# Shaping an antibody against dynein light chain Tctex-type 1

How does an antibody grip a surface crowded with both kinds of charge? This largely helical site on dynein light chain Tctex-type 1 mixes acidic and basic side chains with a few hydrophobic ones, and every charge a binder buries needs compensation for the water it loses. All structures and binding effects here are computed, not measured.

Target: MDENLNSIVSEETTFPVDDVSKIIKSAVEEVIERNTYQHSKVKQWSDKIVEQVLNHLKDLNKSFKYITTCVIMQKNGAGFHTASSCFWDPATDGSCTVRWENKSMYCIISVFGLAI

Starting antibody Fv: VH: DVQLQESGPSLVKPSQTLSLTCSVTGDSIDYRYWSWIRKFPGNRLEYMGYVIYGGITSYNPSLKSRISITRDTSKNQYYLDLNSVTTEDTATYYCANLARGYWGQGTLVTVSA VL: DIVLTQSPATLSVTPGNSVSLSCRASQSVLSFLHWYQQKSHESPRLLIKAADTLESGIPSRFSGSGSGTDFTLSINSVETEDFGMYFCQQSEKTNRTFGGGTKLEIK

This is the structural model for those sequences.
Amino acid sequence: MDENLNSIVSEETTFPVDDVSKIIKSAVEEVIERNTYQHSKVKQWSDKIVEQVLNHLKDLNKSFKYITTCVIMQKNGAGFHTASSCFWDPATDGSCTVRWENKSMYCIISVFGLAI
Amino acid sequence: DVQLQESGPSLVKPSQTLSLTCSVTGDSIDYRYWSWIRKFPGNRLEYMGYVIYGGITSYNPSLKSRISITRDTSKNQYYLDLNSVTTEDTATYYCANLARGYWGQGTLVTVSA
Amino acid sequence: DIVLTQSPATLSVTPGNSVSLSCRASQSVLSFLHWYQQKSHESPRLLIKAADTLESGIPSRFSGSGSGTDFTLSINSVETEDFGMYFCQQSEKTNRTFGGGTKLEIK
């Protein structure tokens, strides 16, 4: 019985990975699909992507705090590695990272969500 | 090979609801921005709004009281409902994904008594 | 709403000559400005994305420039297939808007 109640509450506060992934993919493609890397534009692109992701995450009406990061990187043969680790509640909290790319650039977006 | 196709009535009477369907093939409507745009006589284009994942919408403020954009992912279709039409709503209606440059062929809807 | 003002409304040109079409925004749209061509009885066709990025399959005689509020579509050596309507469109705001269009016609 207590596991069923915890499961019900956990489902209501479970990080919606599939929803978040689709919101991220939609925002990236809306802003930079079919663009070529341009150093003068990547700031405005990354700012717009983060803005769009956060706006649509808000519209999910879930009880979460969100952190969104966006990295746009030119394809030039350089190595790149990133790592993250979180001290949180694994039953409710979560993250989603989308790696997007075209011929000239990578765009890596991570959303971290902490249940309130 | 992505294709968008508008369908619906070509004639609607004033005060009724204009209802259109966009059928999408070659891509999923489950994400991306799916829009409705109309072209008035005289070549003026008006953005009407979009729908995205989760049924989240954004509408042109001038239409906000009359417009609804919805979707059915099982049919890969999205819809336009425009309430209380007048003859000023006579236009060619397009469904589109603007960022990818995909447009339907357009459908002329005439509003007349 | 962001108003996009295109000029001229009509541009008459002899094939082989070059032209420039103007789009002016009522407030900055950064580089979130796009150019479409629409010929009679056809759907709009995306030419230029993000002010200056040529869409795949579009002839290189088309180019775009500008940022902020002032944008230009240039057609080098106009061909007969280029005649029709040209629209700018901004996506900086969620409520996208289109310009009033420029008609490119044969002189």
């Amino acid at each position: 019985m207590d596991e069923n109640l915890n499961s019900i509450v956990s489902e209501e506060t479970t990080f919606p990975v599939d929803d978040v992934s689709k919101i991220i993919k939609s925002a990236v493609e809306e802003v930079i699909e079919r663009n070529t890397y341009q150093h003068s534009k990547v700031k405005q692109w990354s700012d717009k992507i983060v803005e769009q992701v956060l706006n649509h995450l808000k519209d999910l009406n879930k009880s979460f705090k969100y952190i969104t990061t966006c990295v746009i990187m030119q394809k030039n043969g350089a190595g790149f590695h990133t790592a993250s680790s979180c001290f949180w509640d694994p039953a409710t909290d979560g993250s989603c990272t989308v790696r997007w790319e075209n011929k000239s650039m990578y765009c890596i977006i991570s959303v971290f969500g902490l249940a309130i | 090979d992505v294709q968008l196709q508008e369908s619906g009535p070509s004639l609607v009477k004033p005060s009724q609801t204009l209802s259109l369907t966009c059928s999408v093939t070659g891509d999923s409507i489950d994400y991306r921005y799916w829009s409705w745009i109309r072209k008035f006589p005289g070549n003026r284009l008006e953005y009407m709004g979009y729908v995205i994942y989760g049924g989240i919408t954004s509408y042109n403020p001038s239409l906000k009281s009359r417009i609804s954009i919805t979707r059915d992912t099982s049919k890969n279709q999205y819809y336009l409902d425009l309430n209380s039409v007048t003859t000023e709503d006579t236009a060619t209606y397009y469904c589109a994904n603007l960022a990818r440059g995909y447009w339907g062929q357009g459908t002329l809807v005439t509003v007349s008594a | 709403d962001i108003v996009l003002t295109q000029s001229p409304a009509t541009l008459s040109v002899t094939p082989g000559n070059s032209v420039s079409l103007s789009c002016r925004a009522s407030q900055s749209v950064l580089s979130f400005l796009h150019w479409y061509q629409q010929k009679s009885h056809e759907s709009p066709r995306l030419l230029i994305k993000a002010a200056d990025t040529l869409e795949s399959g579009i002839p290189s005689r088309f180019s775009g420039s500008g940022s902020g509020t002032d944008f230009t579509l240039s057609i080098n050596s106009v061909e007969t297939e280029d005649f029709g309507m040209y629209f700018c469109q901004q996506s900086e705001k969620t409520n996208r808007t289109f310009g009033g269009g420029t008609k490119l016609e044969i002189k």

Numbering is sequential along each chain. Antibody residues carry VH or VL; unprefixed residues belong to the target. The starting antibody is our first lead.

## VL S to N at position 31, F to Y at position 32

Problem: VL S31 touches K41 and makes a backbone hydrogen bond with Q44, while VL F32 rests against Q44, W45 and K48. What do an amide and an extra ring hydroxyl do?

Solution: Predicted affinity falls sharply, and the lead stays. No reliable binding pose emerges, so contacts cannot explain the loss.

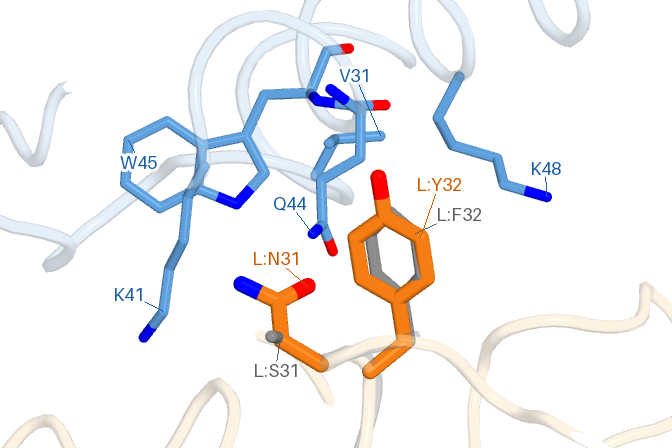
VL S to N at position 31 and F to Y at position 32 are overlaid on the earlier pose, old side chains gray and new orange, with target K41, Q44, W45 and K48 blue. The close-ups each come from a single predicted structure, whose polar contacts are dashed; some don't hold up in repeat predictions, and the text doesn't count them.

## VL L to F at position 30, K to T at position 49

Problem: VL L30 contacts Q44, and framework residue VL K49 hydrogen-bonds to the E33 backbone. What if one grows and the other shrinks?

Solution: Predicted affinity barely moves, and neither mutation is kept. VL F30 only grazes Q44, while VL T49 and VL L46 meet R34, perhaps offsetting the lost bond.

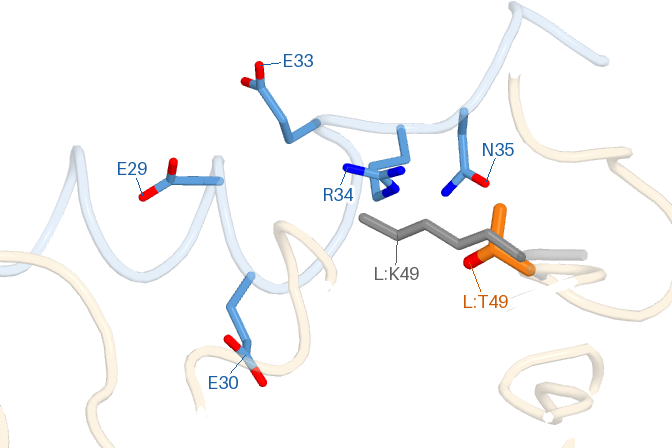
VL K to T at position 49, near target E33 and R34.

## VH Y to F at position 53, VL F to W at position 32

Problem: VH Y53 lies against D19 and K22, hydrogen-bonding to D19. VL F32 covers Q44, W45 and K48. Are aromatic rings interchangeable here?

Solution: The modelled interface deteriorates, so the mutant is dropped. VH F53 loses the hydrogen bond. VL W32 additionally reaches V31, but VL L30 and VL S31 lose packing, suggesting that the larger ring displaces its neighbours.

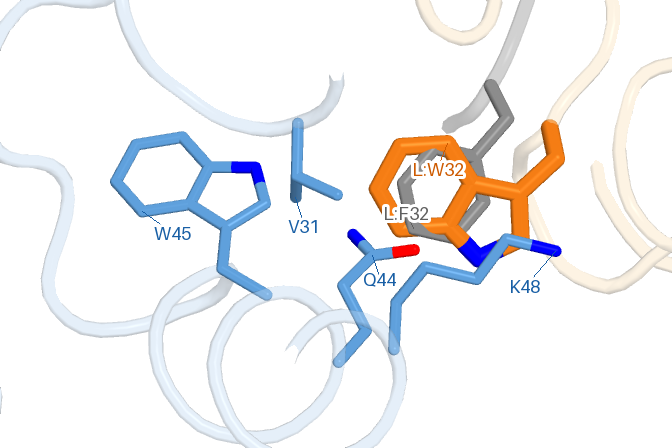
VL F to W at position 32, with target V31, Q44, W45 and K48.

## VH Y to D at position 53, R to K at position 100

Problem: VH Y53 contacts D19 and K22. In CDR-H3, VH R100 pairs with E33 and makes a backbone hydrogen bond with R34, close to its positive charge. How do these charge changes play out?

Solution: Predicted affinity rises, and this mutant becomes the current lead. VH D53 forms a salt bridge with K22, despite nearby D19. VH K100 preserves both bonds without the close approach of like charges. Either the new bridge or reduced repulsion could be responsible.

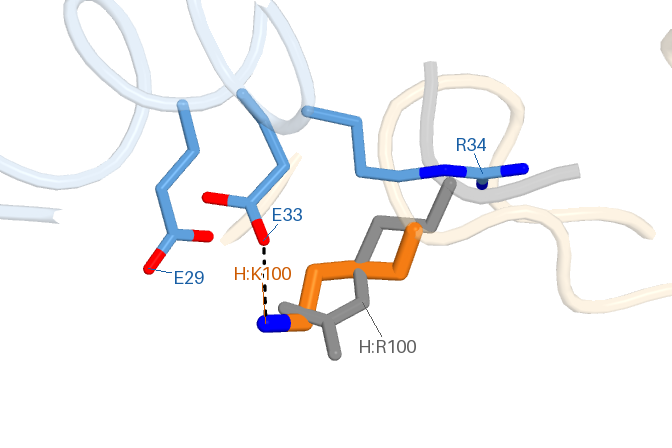
VH R to K at position 100, beside target E29, E33 and R34.

## VH I to P at position 56, VL F to L at position 32

Problem: VH I56 leans on H56, D59 and L60, and VL F32 on Q44, W45 and K48. Can other nonpolar shapes substitute?

Solution: The pair is predicted to weaken binding greatly and is discarded. No dependable pose remains. Proline may distort CDR-H2, or leucine may fill the ring's space poorly.

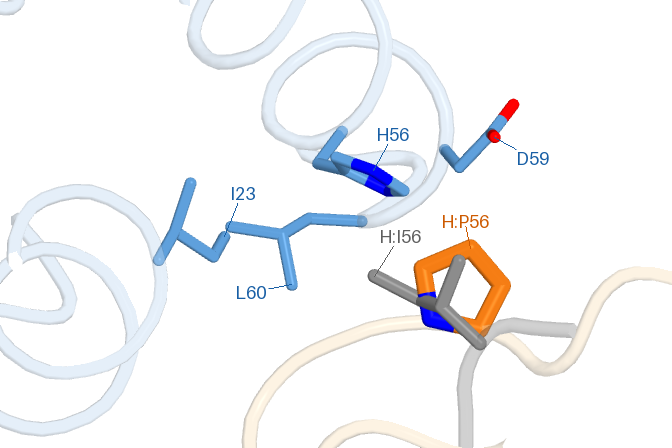
VH I to P at position 56, with target I23, H56, D59 and L60.

## VH Y to N at position 33, VL S to I at position 31

Problem: VH Y33 touches S26, E30 and H56 and hydrogen-bonds to Q52 and H56. VL S31 meets K41 and Q44. What follows from shrinking one and enlarging the other?

Solution: The modelled interface deteriorates severely, leaving the current lead in place. The mutant cannot be positioned reliably; lost tyrosine packing and crowding by isoleucine are both plausible causes.

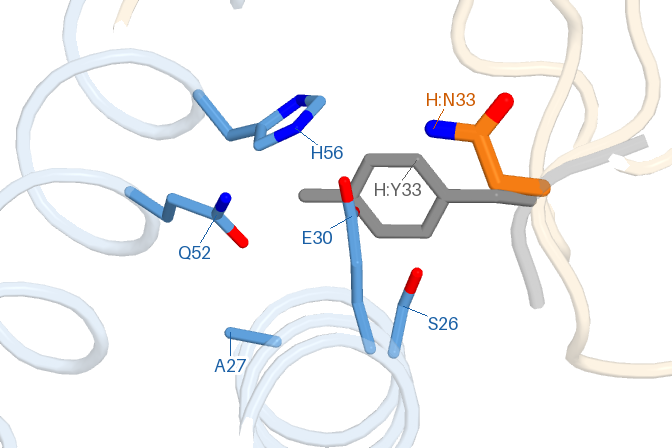
VH Y to N at position 33, among target S26, E30, Q52 and H56.

## VH I to L at position 52, G to K at position 54

Problem: In CDR-H2, VH I52 touches H56, while VH G54 has no steady partner. What comes of moving a branch and adding a charge?

Solution: The modelled interface improves, and both mutations join the current lead. VH L52 still touches H56, VH K54 reaches D19, and VH Y33 gains packing against Q52. The broader contact may explain the gain.

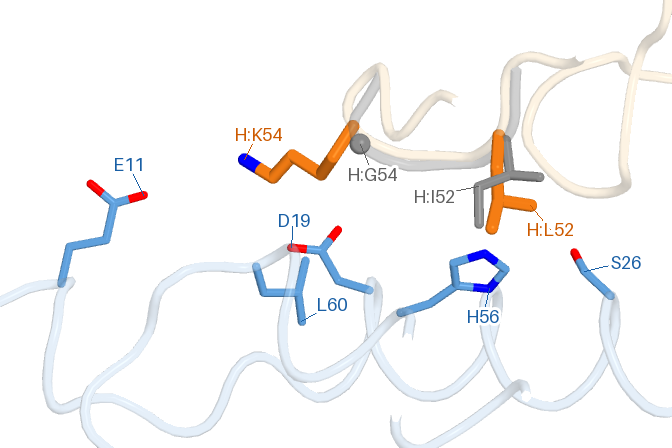
VH I to L at position 52 and G to K at position 54, with target D19, H56 and L60.

## VH Y to S at position 31, VL E to P at position 92

Problem: VH Y31 spans K22, K25 and S26. VL E92 holds K48 through a salt bridge and a backbone hydrogen bond. How do serine and proline compare?

Solution: Predicted affinity falls steeply, and the mutant is set aside. Without a trustworthy pose, we can only suspect the missing ring, the missing charge or a constrained CDR-L3.

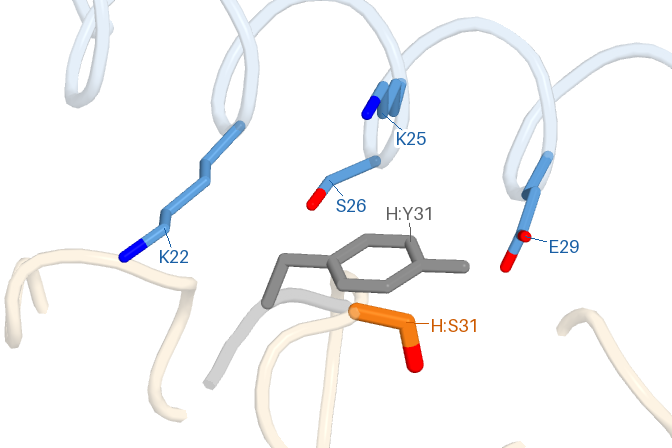
VH Y to S at position 31, overlaid on the earlier pose beside target K22, K25, S26 and E29.

## VH D to E at position 53, VL T to R at position 53

Problem: VH D53 bridges to K22 near D19, and VL T53 hydrogen-bonds to Q38. What does extra reach do?

Solution: These mutations are predicted to weaken binding and are not kept. VH E53 retains the bridge but now presses against acidic D19. VL R53 loses the Q38 bond and merely brushes that loop. Either change could be costly.

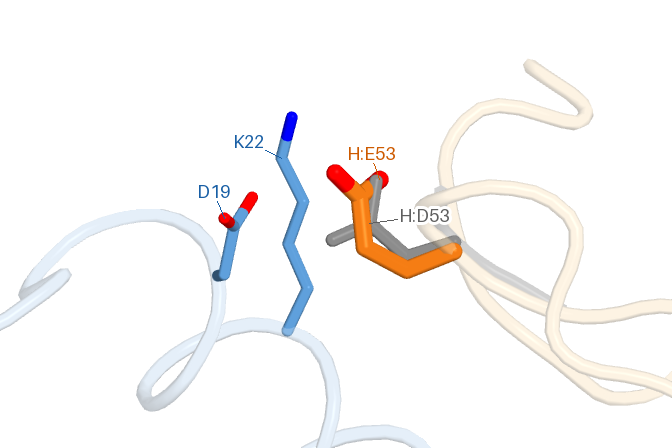
VH D to E at position 53, beside target D19 and K22.

## VH Y to T at position 50, A to D at position 99

Problem: VH Y50 packs against and hydrogen-bonds to H56, while VH A99 touches E30. How does the site receive threonine and aspartate?

Solution: A large fall in predicted affinity rules this mutant out. Its pose is uncertain, but aspartate may repel E30, and threonine may be too short to reach H56.

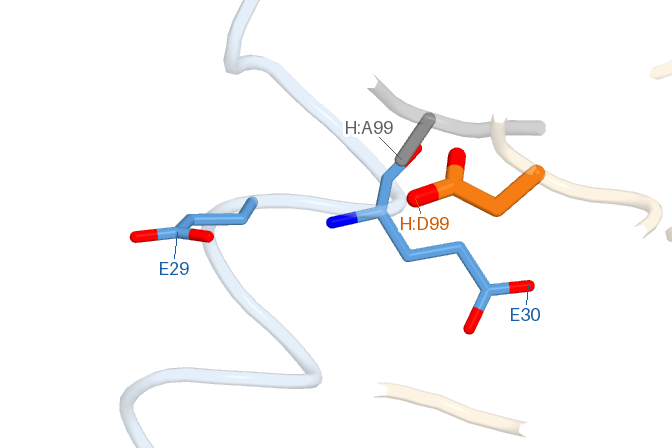
VH A to D at position 99, near target E29 and E30.

## VH Y to M at position 33, D to L at position 53

Problem: VH Y33 contacts S26, E30 and Q52, with hydrogen bonds to Q52 and H56. VH D53 pairs with K22 near D19. What happens when both become nonpolar?

Solution: The pair is predicted to strengthen binding and enters the current lead. VH M33 touches just E30, and VH L53 lies against D19, K22 and I23. Several polar bonds disappear, as does the VH K54 contact with D19. Hydrophobic burial and relief of repulsion may outweigh those losses, though neither mutation is tested alone.

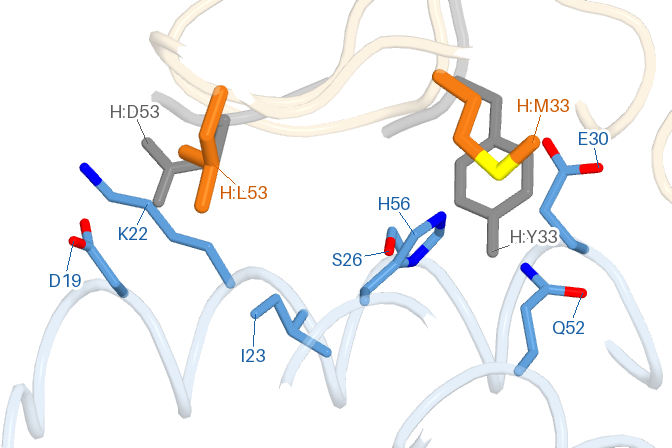
VH Y to M at position 33 and D to L at position 53, with target D19, K22, I23, E30, Q52 and H56.

## VL S to D at position 31, E to M at position 55

Problem: VL S31 sits against K41 and bonds with Q44, and VL E55 pairs with R34. Does relocating a negative charge matter?

Solution: Predicted affinity stays about level, and the current lead stands. VL D31 bridges to K41 and hydrogen-bonds to W45, while VL M55 simply touches R34. One salt bridge may replace the other.

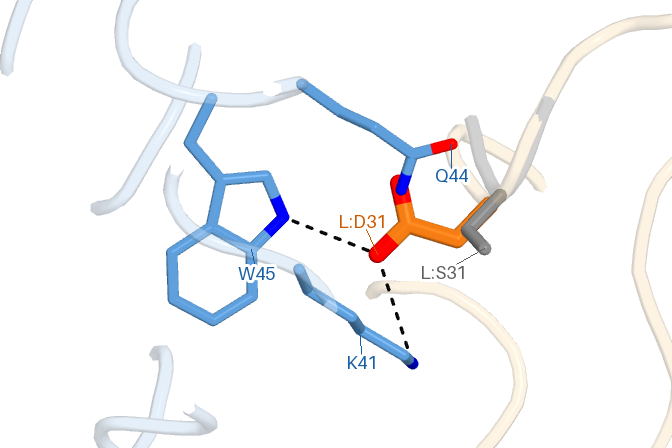
VL S to D at position 31, with target K41, Q44 and W45.

## VL S to D at position 31, T to L at position 94

Problem: VL S31 contacts K41 and Q44, but VL T94 has no lasting contact. What if the aspartate comes with a CDR-L3 leucine?

Solution: The modelled interface is about as good as before, so neither is adopted. VL D31 bonds to K41 and Q44, and VL L94 reaches Q52 and H56. Lost hydrogen bonds, VH K100 to R34 and VL T53 to Q38, may cancel these gains.

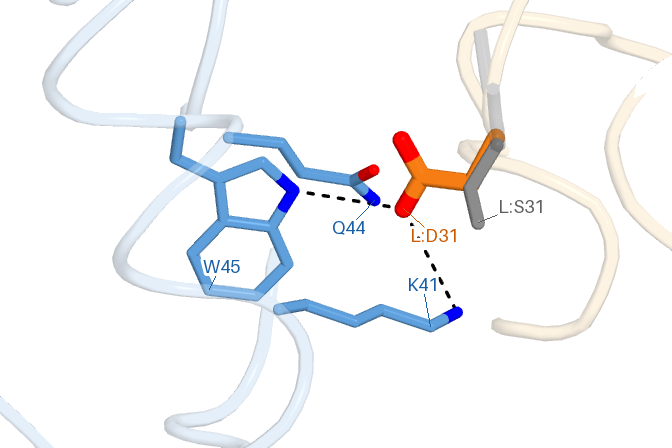
VL S to D at position 31, beside target K41, Q44 and W45.

## VH G to A at position 101, VL S to D at position 31

Problem: VH G101 skims R34, and VL S31 meets K41 and Q44. What does an added CDR-H3 methyl do alongside the aspartate?

Solution: Little changes in predicted affinity, and the current lead remains. VH A101 finds no steady partner. VL D31 bonds to K41, Q44 and W45, but VL F32 loses its Q44 packing, possibly balancing the account.

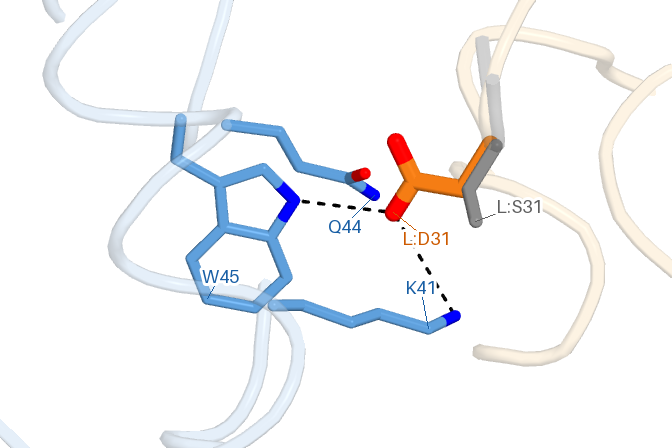
VL S to D at position 31, near target K41, Q44 and W45.

## VH G to D at position 55, VL S to D at position 31

Problem: VH G55 grazes D59, while VL S31 adjoins K41 and Q44. What does an acid on each chain bring?

Solution: Predicted binding is essentially unchanged, and the mutant is not retained. VH D55 makes no stable contact, and VL D31 bonds to K41 and W45. Perhaps that salt bridge only repays the cost of shedding water.

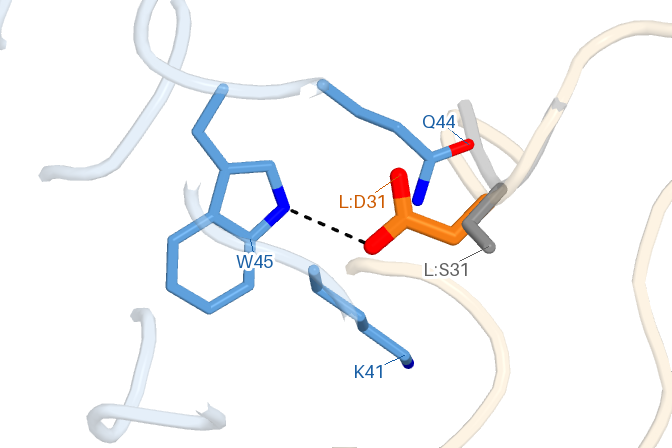
VL S to D at position 31, alongside target K41, Q44 and W45.

## What this target asks of a binder

The best design overall: VH: DVQLQESGPSLVKPSQTLSLTCSVTGDSIDYRMWSWIRKFPGNRLEYMGYVLLKGITSYNPSLKSRISITRDTSKNQYYLDLNSVTTEDTATYYCANLAKGYWGQGTLVTVSA VL: DIVLTQSPATLSVTPGNSVSLSCRASQSVLSFLHWYQQKSHESPRLLIKAADTLESGIPSRFSGSGSGTDFTLSINSVETEDFGMYFCQQSEKTNRTFGGGTKLEIK

It differs from the start by VH M33, VH L52, VH L53, VH K54 and VH K100. Its interface is confidently modelled, and its predicted affinity is far higher.

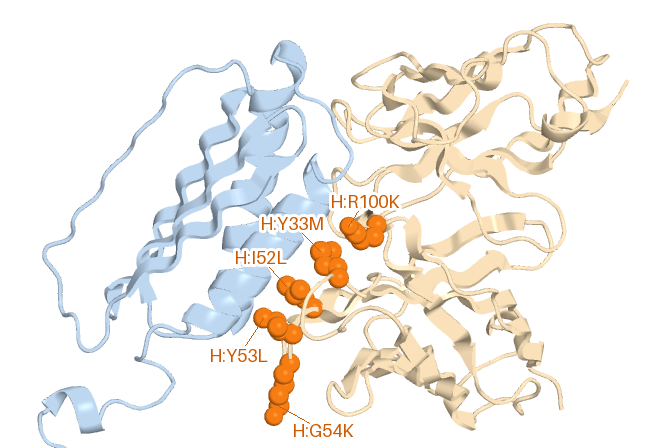
The whole final complex, with the target pale blue, the binder pale orange and side chains that differ from the start as orange spheres.

The predictions favor nonpolar contact around I23 and H56, supplied by VH L52, VH L53 and VH I56 beside the hydrogen-bonding VH Y50. VH M33 and the small VH A99 lie against E30. Aromatic rings cover other helical surfaces: VH Y31 along K22 to E29, and VL F32 against Q44, W45 and K48.

Matched charges complete the modelled interface: VH D30 with K22, VH R32 with E29, VH K100 with E33, VL R96 with E30, VL E55 with R34, VL D52 with K41 and VL E92 with K48. An additional bridge from VL position 31 brings no evident net gain.

Because mutations come in pairs, individual blame remains tentative. Still, the predictions favor retaining VH Y31, VH Y50, VL F32 and VL T53, and keeping serine or aspartate at VL position 31. They argue against proline at VH position 56 or VL position 92, asparagine at VH position 33, and an acid facing E30.